# Mutations in a nanobody against a Selenomonas HEPN domain protein

The target was a HEPN domain-containing protein from Selenomonas: MKQGSRFMNDKRKKLPEMETLRDIAERNLQAAENILRNYPNDDGMLNIVGYHLQQCIELALKHVLETHAVKYPRTHDIDDLLDLLPEACADDFTSVAQYARIISQLESRTRYIKGYRVKLETIKDVLVVAQLTMRRL

The starting nanobody, numbered sequentially along its chain, was: EVQLQESGGGLVQAGGSLRLSCAASGSISSSDAMGWYRQAPGKQREVVAVILSSGNTVYVDSVKGRFTISRDNAKNTVYLQMNSLKPEDTAVYYCNVIWRIFLGDAEWGKGTLVTVSS

Predicted starting complex, target first:
Amino acid sequence: MKQGSRFMNDKRKKLPEMETLRDIAERNLQAAENILRNYPNDDGMLNIVGYHLQQCIELALKHVLETHAVKYPRTHDIDDLLDLLPEACADDFTSVAQYARIISQLESRTRYIKGYRVKLETIKDVLVVAQLTMRRL
Amino acid sequence: EVQLQESGGGLVQAGGSLRLSCAASGSISSSDAMGWYRQAPGKQREVVAVILSSGNTVYVDSVKGRFTISRDNAKNTVYLQMNSLKPEDTAVYYCNVIWRIFLGDAEWGKGTLVTVSS
Repeated sequence: MKQGSRFMNDKRKKLPEMETLRDIAERNLQAAENILRNYPNDDGMLNIVGYHLQQCIELALKHVLETHAVKYPRTHDIDDLLDLLPEACADDFTSVAQYARIISQLESRTRYIKGYRVKLETIKDVLVVAQLTMRRL
Repeated sequence: EVQLQESGGGLVQAGGSLRLSCAASGSISSSDAMGWYRQAPGKQREVVAVILSSGNTVYVDSVKGRFTISRDNAKNTVYLQMNSLKPEDTAVYYCNVIWRIFLGDAEWGKGTLVTVSS
């Protein structure tokens, strides 16, 4: 992603507004993408990227649940959120389901397992899943 | 250092089928995620289907159930089977390595033209 086309006309005069879960999911995706573009060969950054990718997908799923008036617990477990999806939209998140355990581990392992380093190959796949998830919202 | 050659396009009537091929040379890892893209006249290039390093596949809604992406790692080739074609599928189709697109250093081939007549 190119960032060089933002000039001083990029000053945005916006009133403060409450961000939705979709907005916060998007910010996490942008954080993951920016870190990857600026530090593509820094294995130490991959855990931070993985954390943000998990947050993106978690918040996207919570946004979908809220849109359908479905209550959800405070959880970071992607499978728990997927289990709550209405059947009408479950097919939209098949790629999330296929990666659910891996995505959940991106939050839990990066915080609790010393010496854990997520592999770049994992990050590449989850990045695609997150990007496509956000496109569906 | 990675070269991609798309083939298999052509003129087909609505309801017909085509199979696109994407032959890769150079340093593409067989585990890299690959995507098919298309560009209709006057529109931006858009993703159509992705095959992840795991072999899992993802499709945009407009092609789900009609298109199938697959990979033959022995031939270093990615395919797009397109069934039940519609006039709105008319476009030049391209393949690429998702990671290189993300990094901004992807090089696009010529693509292969698919024209679907009503």

All structures and binding outcomes described here were predicted by computer, and none was measured.

1. The first candidate carried V58D, in the nanobody's CDR2, where the valine had rested against target L132. Predicted binding was stronger, and this design became the template. The aspartate kept the L132 contact, packed against and hydrogen-bonded to target S95, and formed a salt bridge with target R136. The gain probably came from giving partners to a nearby hydroxyl and a positive charge, which valine could not do.

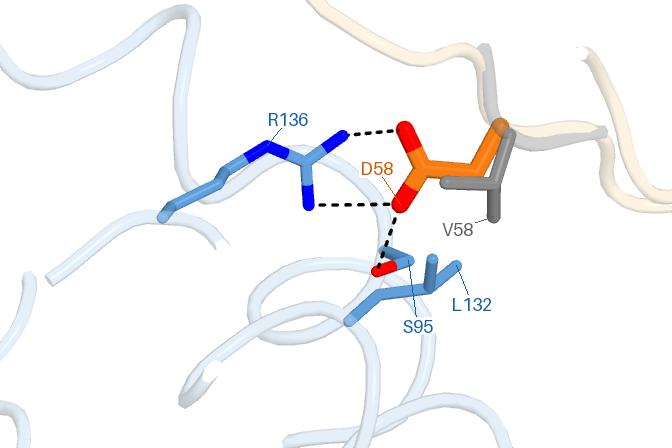
V58D beside target S95, L132 and R136, with the old side chain in gray, the new one in orange and target residues in blue. The close-ups each come from a single predicted structure, whose polar contacts are dashed; the description keeps to bonds found in a majority of the models.

2. F102V changed a CDR3 phenylalanine that lay against target E33, L36, R37 and L127, with its backbone hydrogen-bonded to R37. The candidate ranked far below the template. Valine preserved the backbone bond and the contacts with E33 and L127, but no longer packed on L36 or R37. It was presumably too short to cover the surface that the ring had spanned.

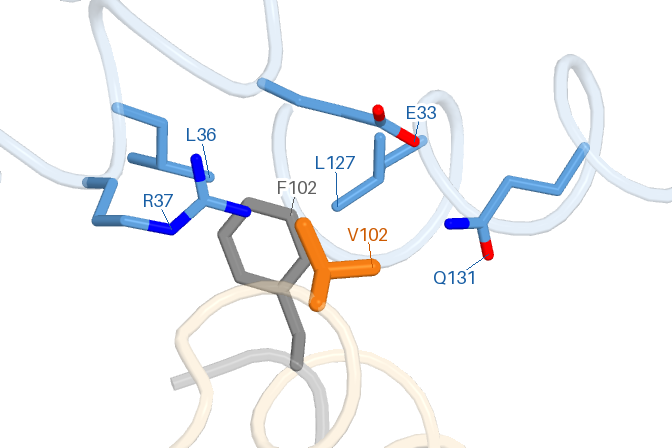
F102V with target E33, L36, R37, L127 and Q131.

3. Next came V50Y, at a CDR2 valine that sat against target V128. This mutation was predicted to destabilize the complex severely and was dropped. The tyrosine packed on target L132 instead of V128. A large ring may have been unable to fit where the compact valine had, and its new contact apparently did not compensate.

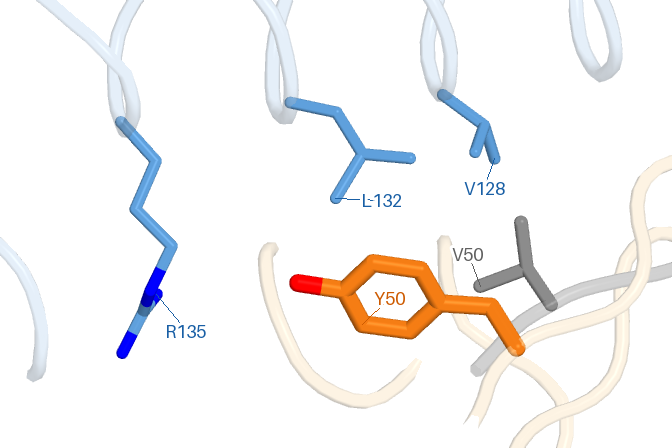
V50Y with target V128, L132 and R135.

4. In CDR2, S54K replaced a serine that hydrogen-bonded to target Y99. Predicted affinity was essentially unchanged, so the template kept its serine. The lysine lay against Y99 without that bond, while nanobody D58 stopped packing on target S95. Contact between the lysine's long carbon chain and the ring may have been a roughly even trade for what was lost.

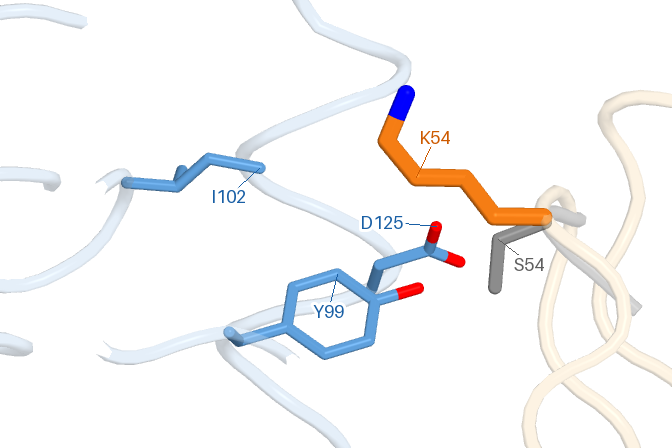
S54K with target Y99, I102 and D125.

5. N56S shortened a CDR2 asparagine that packed against target Q98 and Y99. The candidate ranked about level with the template and was not adopted. Serine only grazed those residues, which suggested that the asparagine's packing had contributed little. A visible contact does not necessarily do much to hold a complex together.

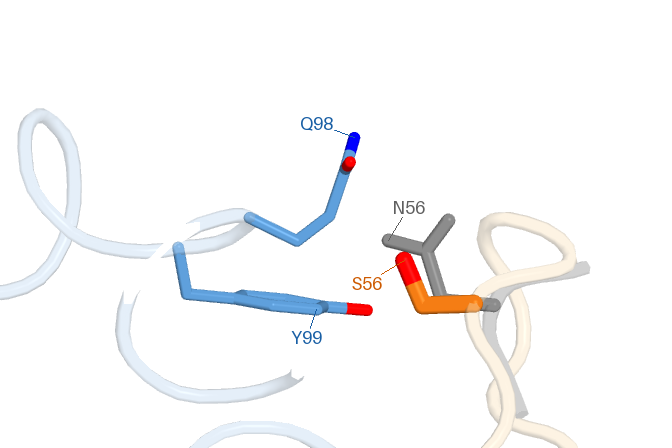
N56S with target Q98 and Y99.

6. F102S put a small polar residue in place of the CDR3 ring that covered target E33, L36, R37 and L127. Predicted binding was much weaker, and the phenylalanine stayed. Serine retained the backbone bond to R37 and added a hydrogen bond to target Q131, while nanobody L103 moved against L36. The ring's packing was gone, however, as were some contacts around target D91, S95 and Y99. The new bond seemed a poor substitute for burying a broad nonpolar surface.

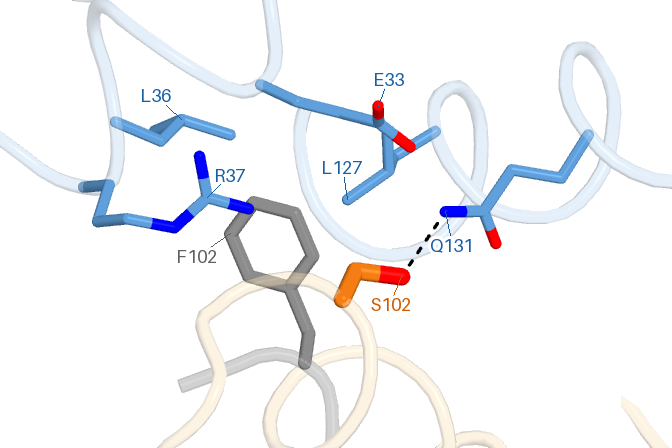
F102S with target E33, L36, R37, L127 and Q131.

7. The CDR2 leucine changed by L52Q was nestled against target Y99 and V128. The mutation was predicted to impair binding and was set aside. Glutamine still touched both and made hydrogen bonds to Y99 and the backbone of target D125. But nanobody S53 lost its backbone bond to D125, and nanobody V50 came away from V128. The amide probably suited this largely nonpolar spot less well and disturbed its neighbors.

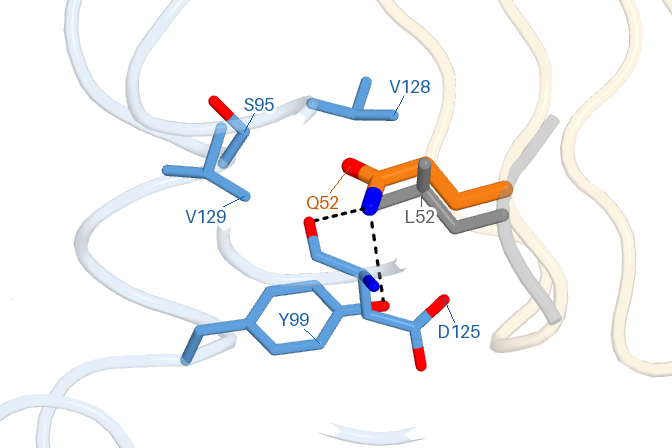
L52Q with target S95, Y99, D125, V128 and V129.

8. S31I altered a CDR1 serine that only brushed target E121. This candidate ranked far lower, leaving the template as it was. Its complex could not be modelled with confidence, so there were no reliable contacts to explain the result. A bulky hydrophobic group might have been unwelcome beside the glutamate, but that remained a guess.

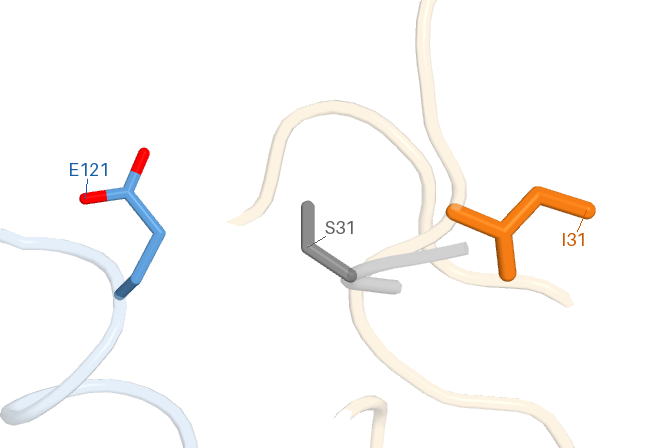
S31I near target E121, with the variant laid onto the earlier design's pose.

9. Also in CDR1, A33P replaced an alanine that made only glancing contact with target D125. It was predicted to stabilize the complex, and the design carrying V58D/A33P became the template. The proline packed against target K124 and V128. Nanobody S31 settled against target E121, and nanobody D32 regained a salt bridge to K124 seen in the starting design, although nanobody D61 lost one to target R136. Proline restricts the backbone, so it may have both supplied nonpolar contact and held the loop in a useful shape.

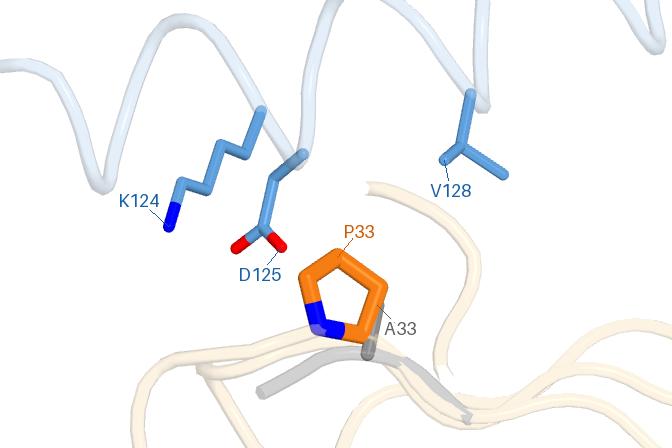
A33P with target K124, D125 and V128.

10. F102V was then made in the new template, where the phenylalanine still lay across target E33, L36, R37 and L127. Predicted affinity was lower, and the mutation was again discarded. As before, valine kept E33, L127 and the backbone bond to R37 but gave up packing on L36 and R37. Nanobody N56 gained a hydrogen bond to target Q98, yet neither that nor the reshaped CDR1 appeared to make up for the missing ring.

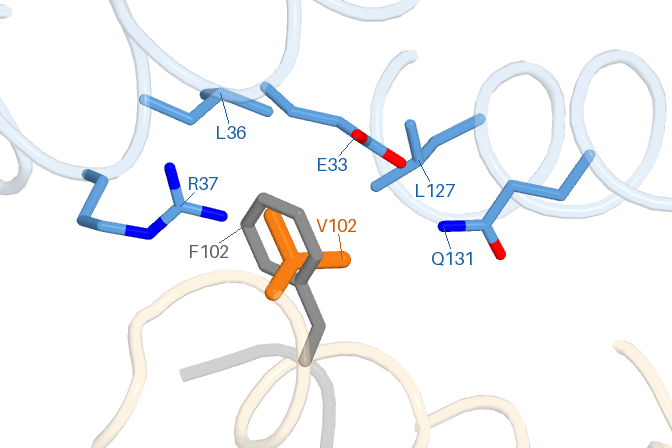
F102V in the proline-containing design, with target E33, L36, R37, L127 and Q131.

11. D32E lengthened the CDR1 aspartate that formed a salt bridge with target K124. Predicted binding hardly changed, and the aspartate was retained. Glutamate made the same bridge, though nanobody P33 no longer packed on target V128. The flexible lysine could probably meet a carboxylate at either distance.

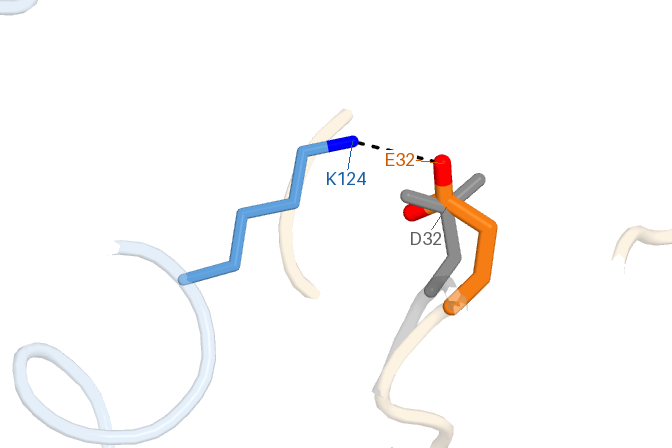
D32E with target K124.

12. With F102G, the CDR3 side chain that rested on target E33, L36, R37 and L127 was removed altogether. The candidate ranked lower and was not kept. Glycine barely reached target E33, R37 and Q131, and nanobody L103 took over packing on E33 and the backbone bond to R37. Elsewhere, nanobody S31, V50 and W99 lost their contacts with target E121, V128 and L120, respectively. The loop seemed to have rearranged to cover part of the vacancy without replacing the ring.

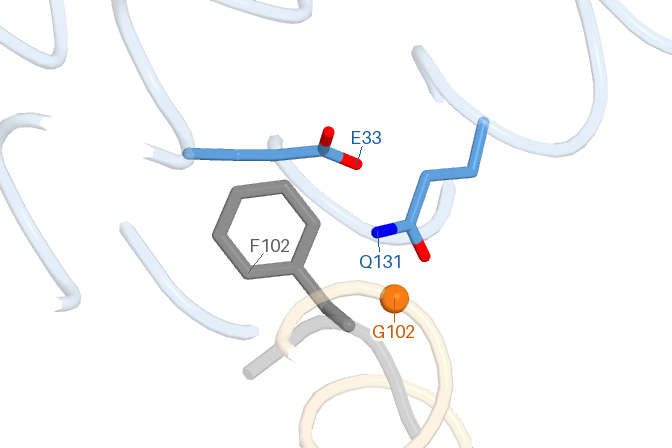
F102G with target E33 and Q131, the old binder laid onto the new pose.

13. V50T exchanged a methyl group for a hydroxyl on the CDR2 valine that touched target V128. It was predicted to impair binding greatly, so valine remained. Threonine left V128 and only skimmed target L132. Nanobody D58 also stopped packing on target S95, and nanobody F102 lost its backbone bond to target R37. Taken with the tyrosine result, this suggested that the position needed a side chain both compact and nonpolar.

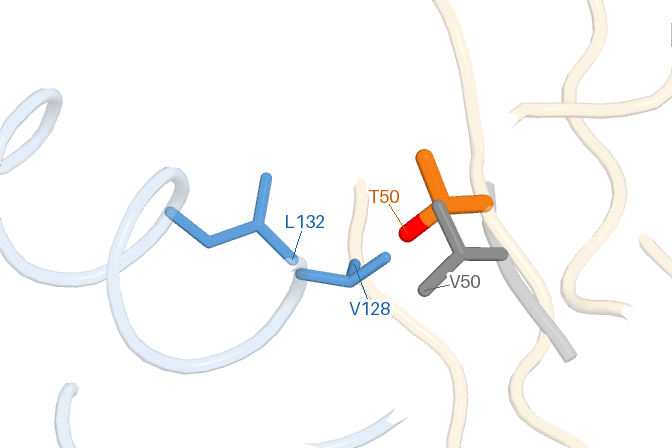
V50T with target V128 and L132.

14. P33S replaced the CDR1 proline that packed on target K124 and V128. Predicted binding was weaker, and the template kept the proline. Serine hydrogen-bonded to target D125 but lost that packing. The nanobody's S31 contact with target E121 and D32 bridge to K124 disappeared too, while its D61 bridge to target R136 returned. This near reversal of the changes seen with A33P supported the idea that proline organized its neighbors.

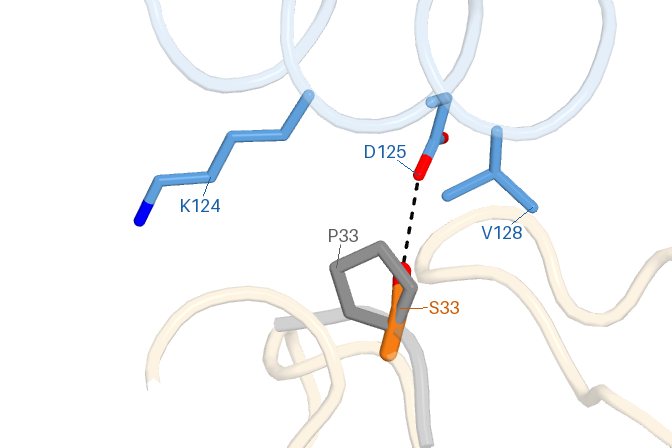
P33S with target K124, D125 and V128.

15. L103Y enlarged a CDR3 leucine that had only slight contact with target P40. The candidate ranked below the template and went no further. Tyrosine packed against target L36, R37 and P40 and hydrogen-bonded to the backbone of L36, but nanobody F102 lost its backbone bond to R37. The added contacts may have come at the cost of unsettling a more important neighbor.

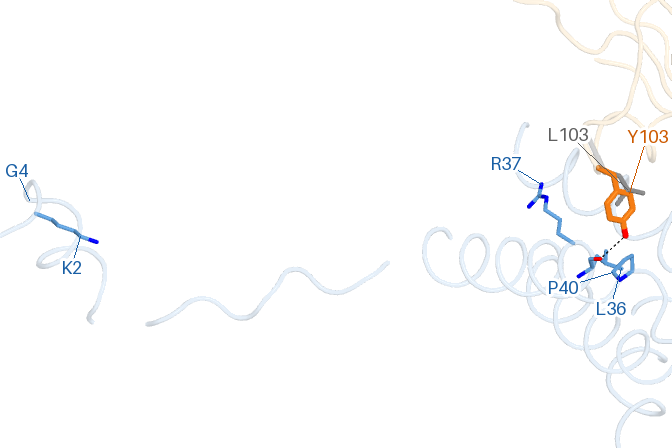
L103Y with target K2, G4, L36, R37 and P40.

16. F102A cut back to a methyl group the CDR3 side chain that spanned target E33, L36, R37 and L127. Predicted affinity was far lower, and the template stood. Alanine held only the backbone bond to R37, and new contacts from nanobody L103 to target L36 and nanobody W99 to target I123 did not offset the loss. The missing aromatic surface was the likeliest common cause at this position, although size alone did not explain why glycine had cost less than alanine.

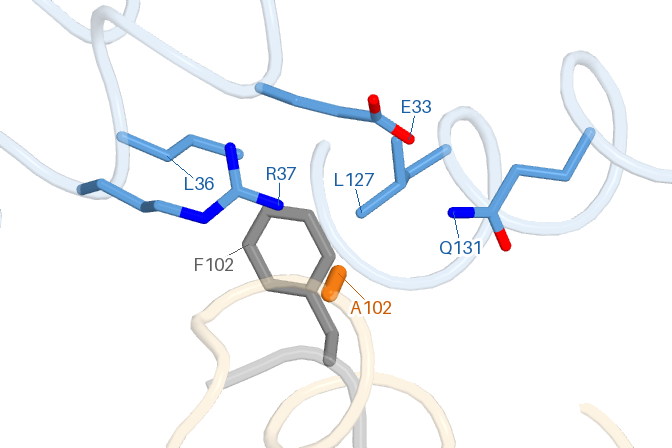
F102A with target E33, L36, R37, L127 and Q131.

17. I98D introduced a charge at a CDR3 isoleucine that packed on target V128. The mutation was predicted to destabilize the complex and was not carried forward. Aspartate found no stable partner on the target, and nanobody F102 shifted away from target E33 and L36 toward V128 and Q131. A carboxylate was probably a poor match for the valine surface, and the loop appeared to move in response.

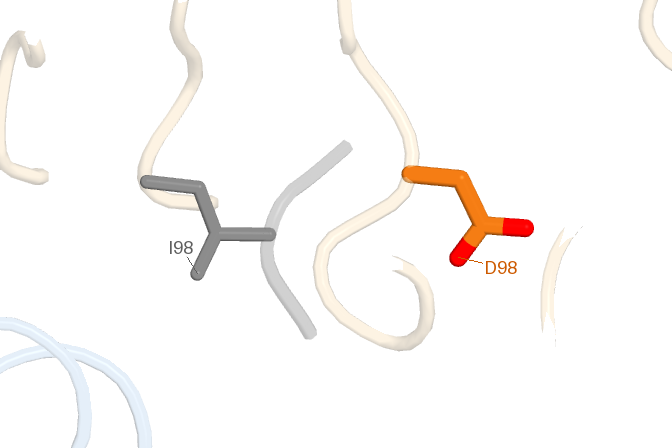
I98D, with the old binder laid onto the new pose and no target residue close enough to be drawn.

The best design carried V58D/A33P. It ranked higher than the starting nanobody, and its interface was modelled with confidence. Its sequence was: EVQLQESGGGLVQAGGSLRLSCAASGSISSSDPMGWYRQAPGKQREVVAVILSSGNTDYVDSVKGRFTISRDNAKNTVYLQMNSLKPEDTAVYYCNVIWRIFLGDAEWGKGTLVTVSS

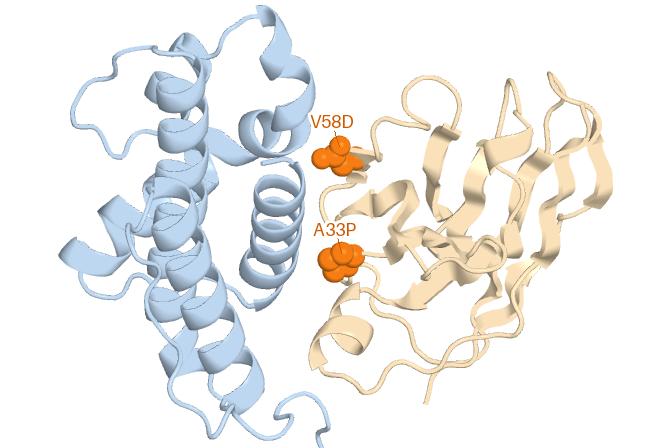
The whole final complex, with the target in pale blue, the binder in pale orange and the side chains that differ from the start as orange spheres.

On this largely helical face of the target, the predictions favored a nonpolar center with well-matched polar groups around it. Target V128 was best met by nanobody V50, L52 and I98, together with a proline at 33 that also lay against target K124. In CDR3 they favored the aromatic F102 across target E33, L36, R37 and L127, over every smaller residue tried. Nanobody W99 packed on target L36, L120 and K124, and nanobody S53 hydrogen-bonded to target E121 and D125, but neither was mutated, so their importance was untested.

Around that center, the predictions favored aspartate at nanobody position 58, facing target S95 and R136. Either acidic residue served at 32 opposite target K124, and positions 54 and 56 tolerated the changes tried. They argued against polar or charged residues at 33, 50, 52 and 98, against shrinking F102, and against added bulk at 50, 103 and, with less structural support, 31. New hydrogen bonds did not raise predicted affinity when they came at the expense of existing packing or a neighbor's backbone bond.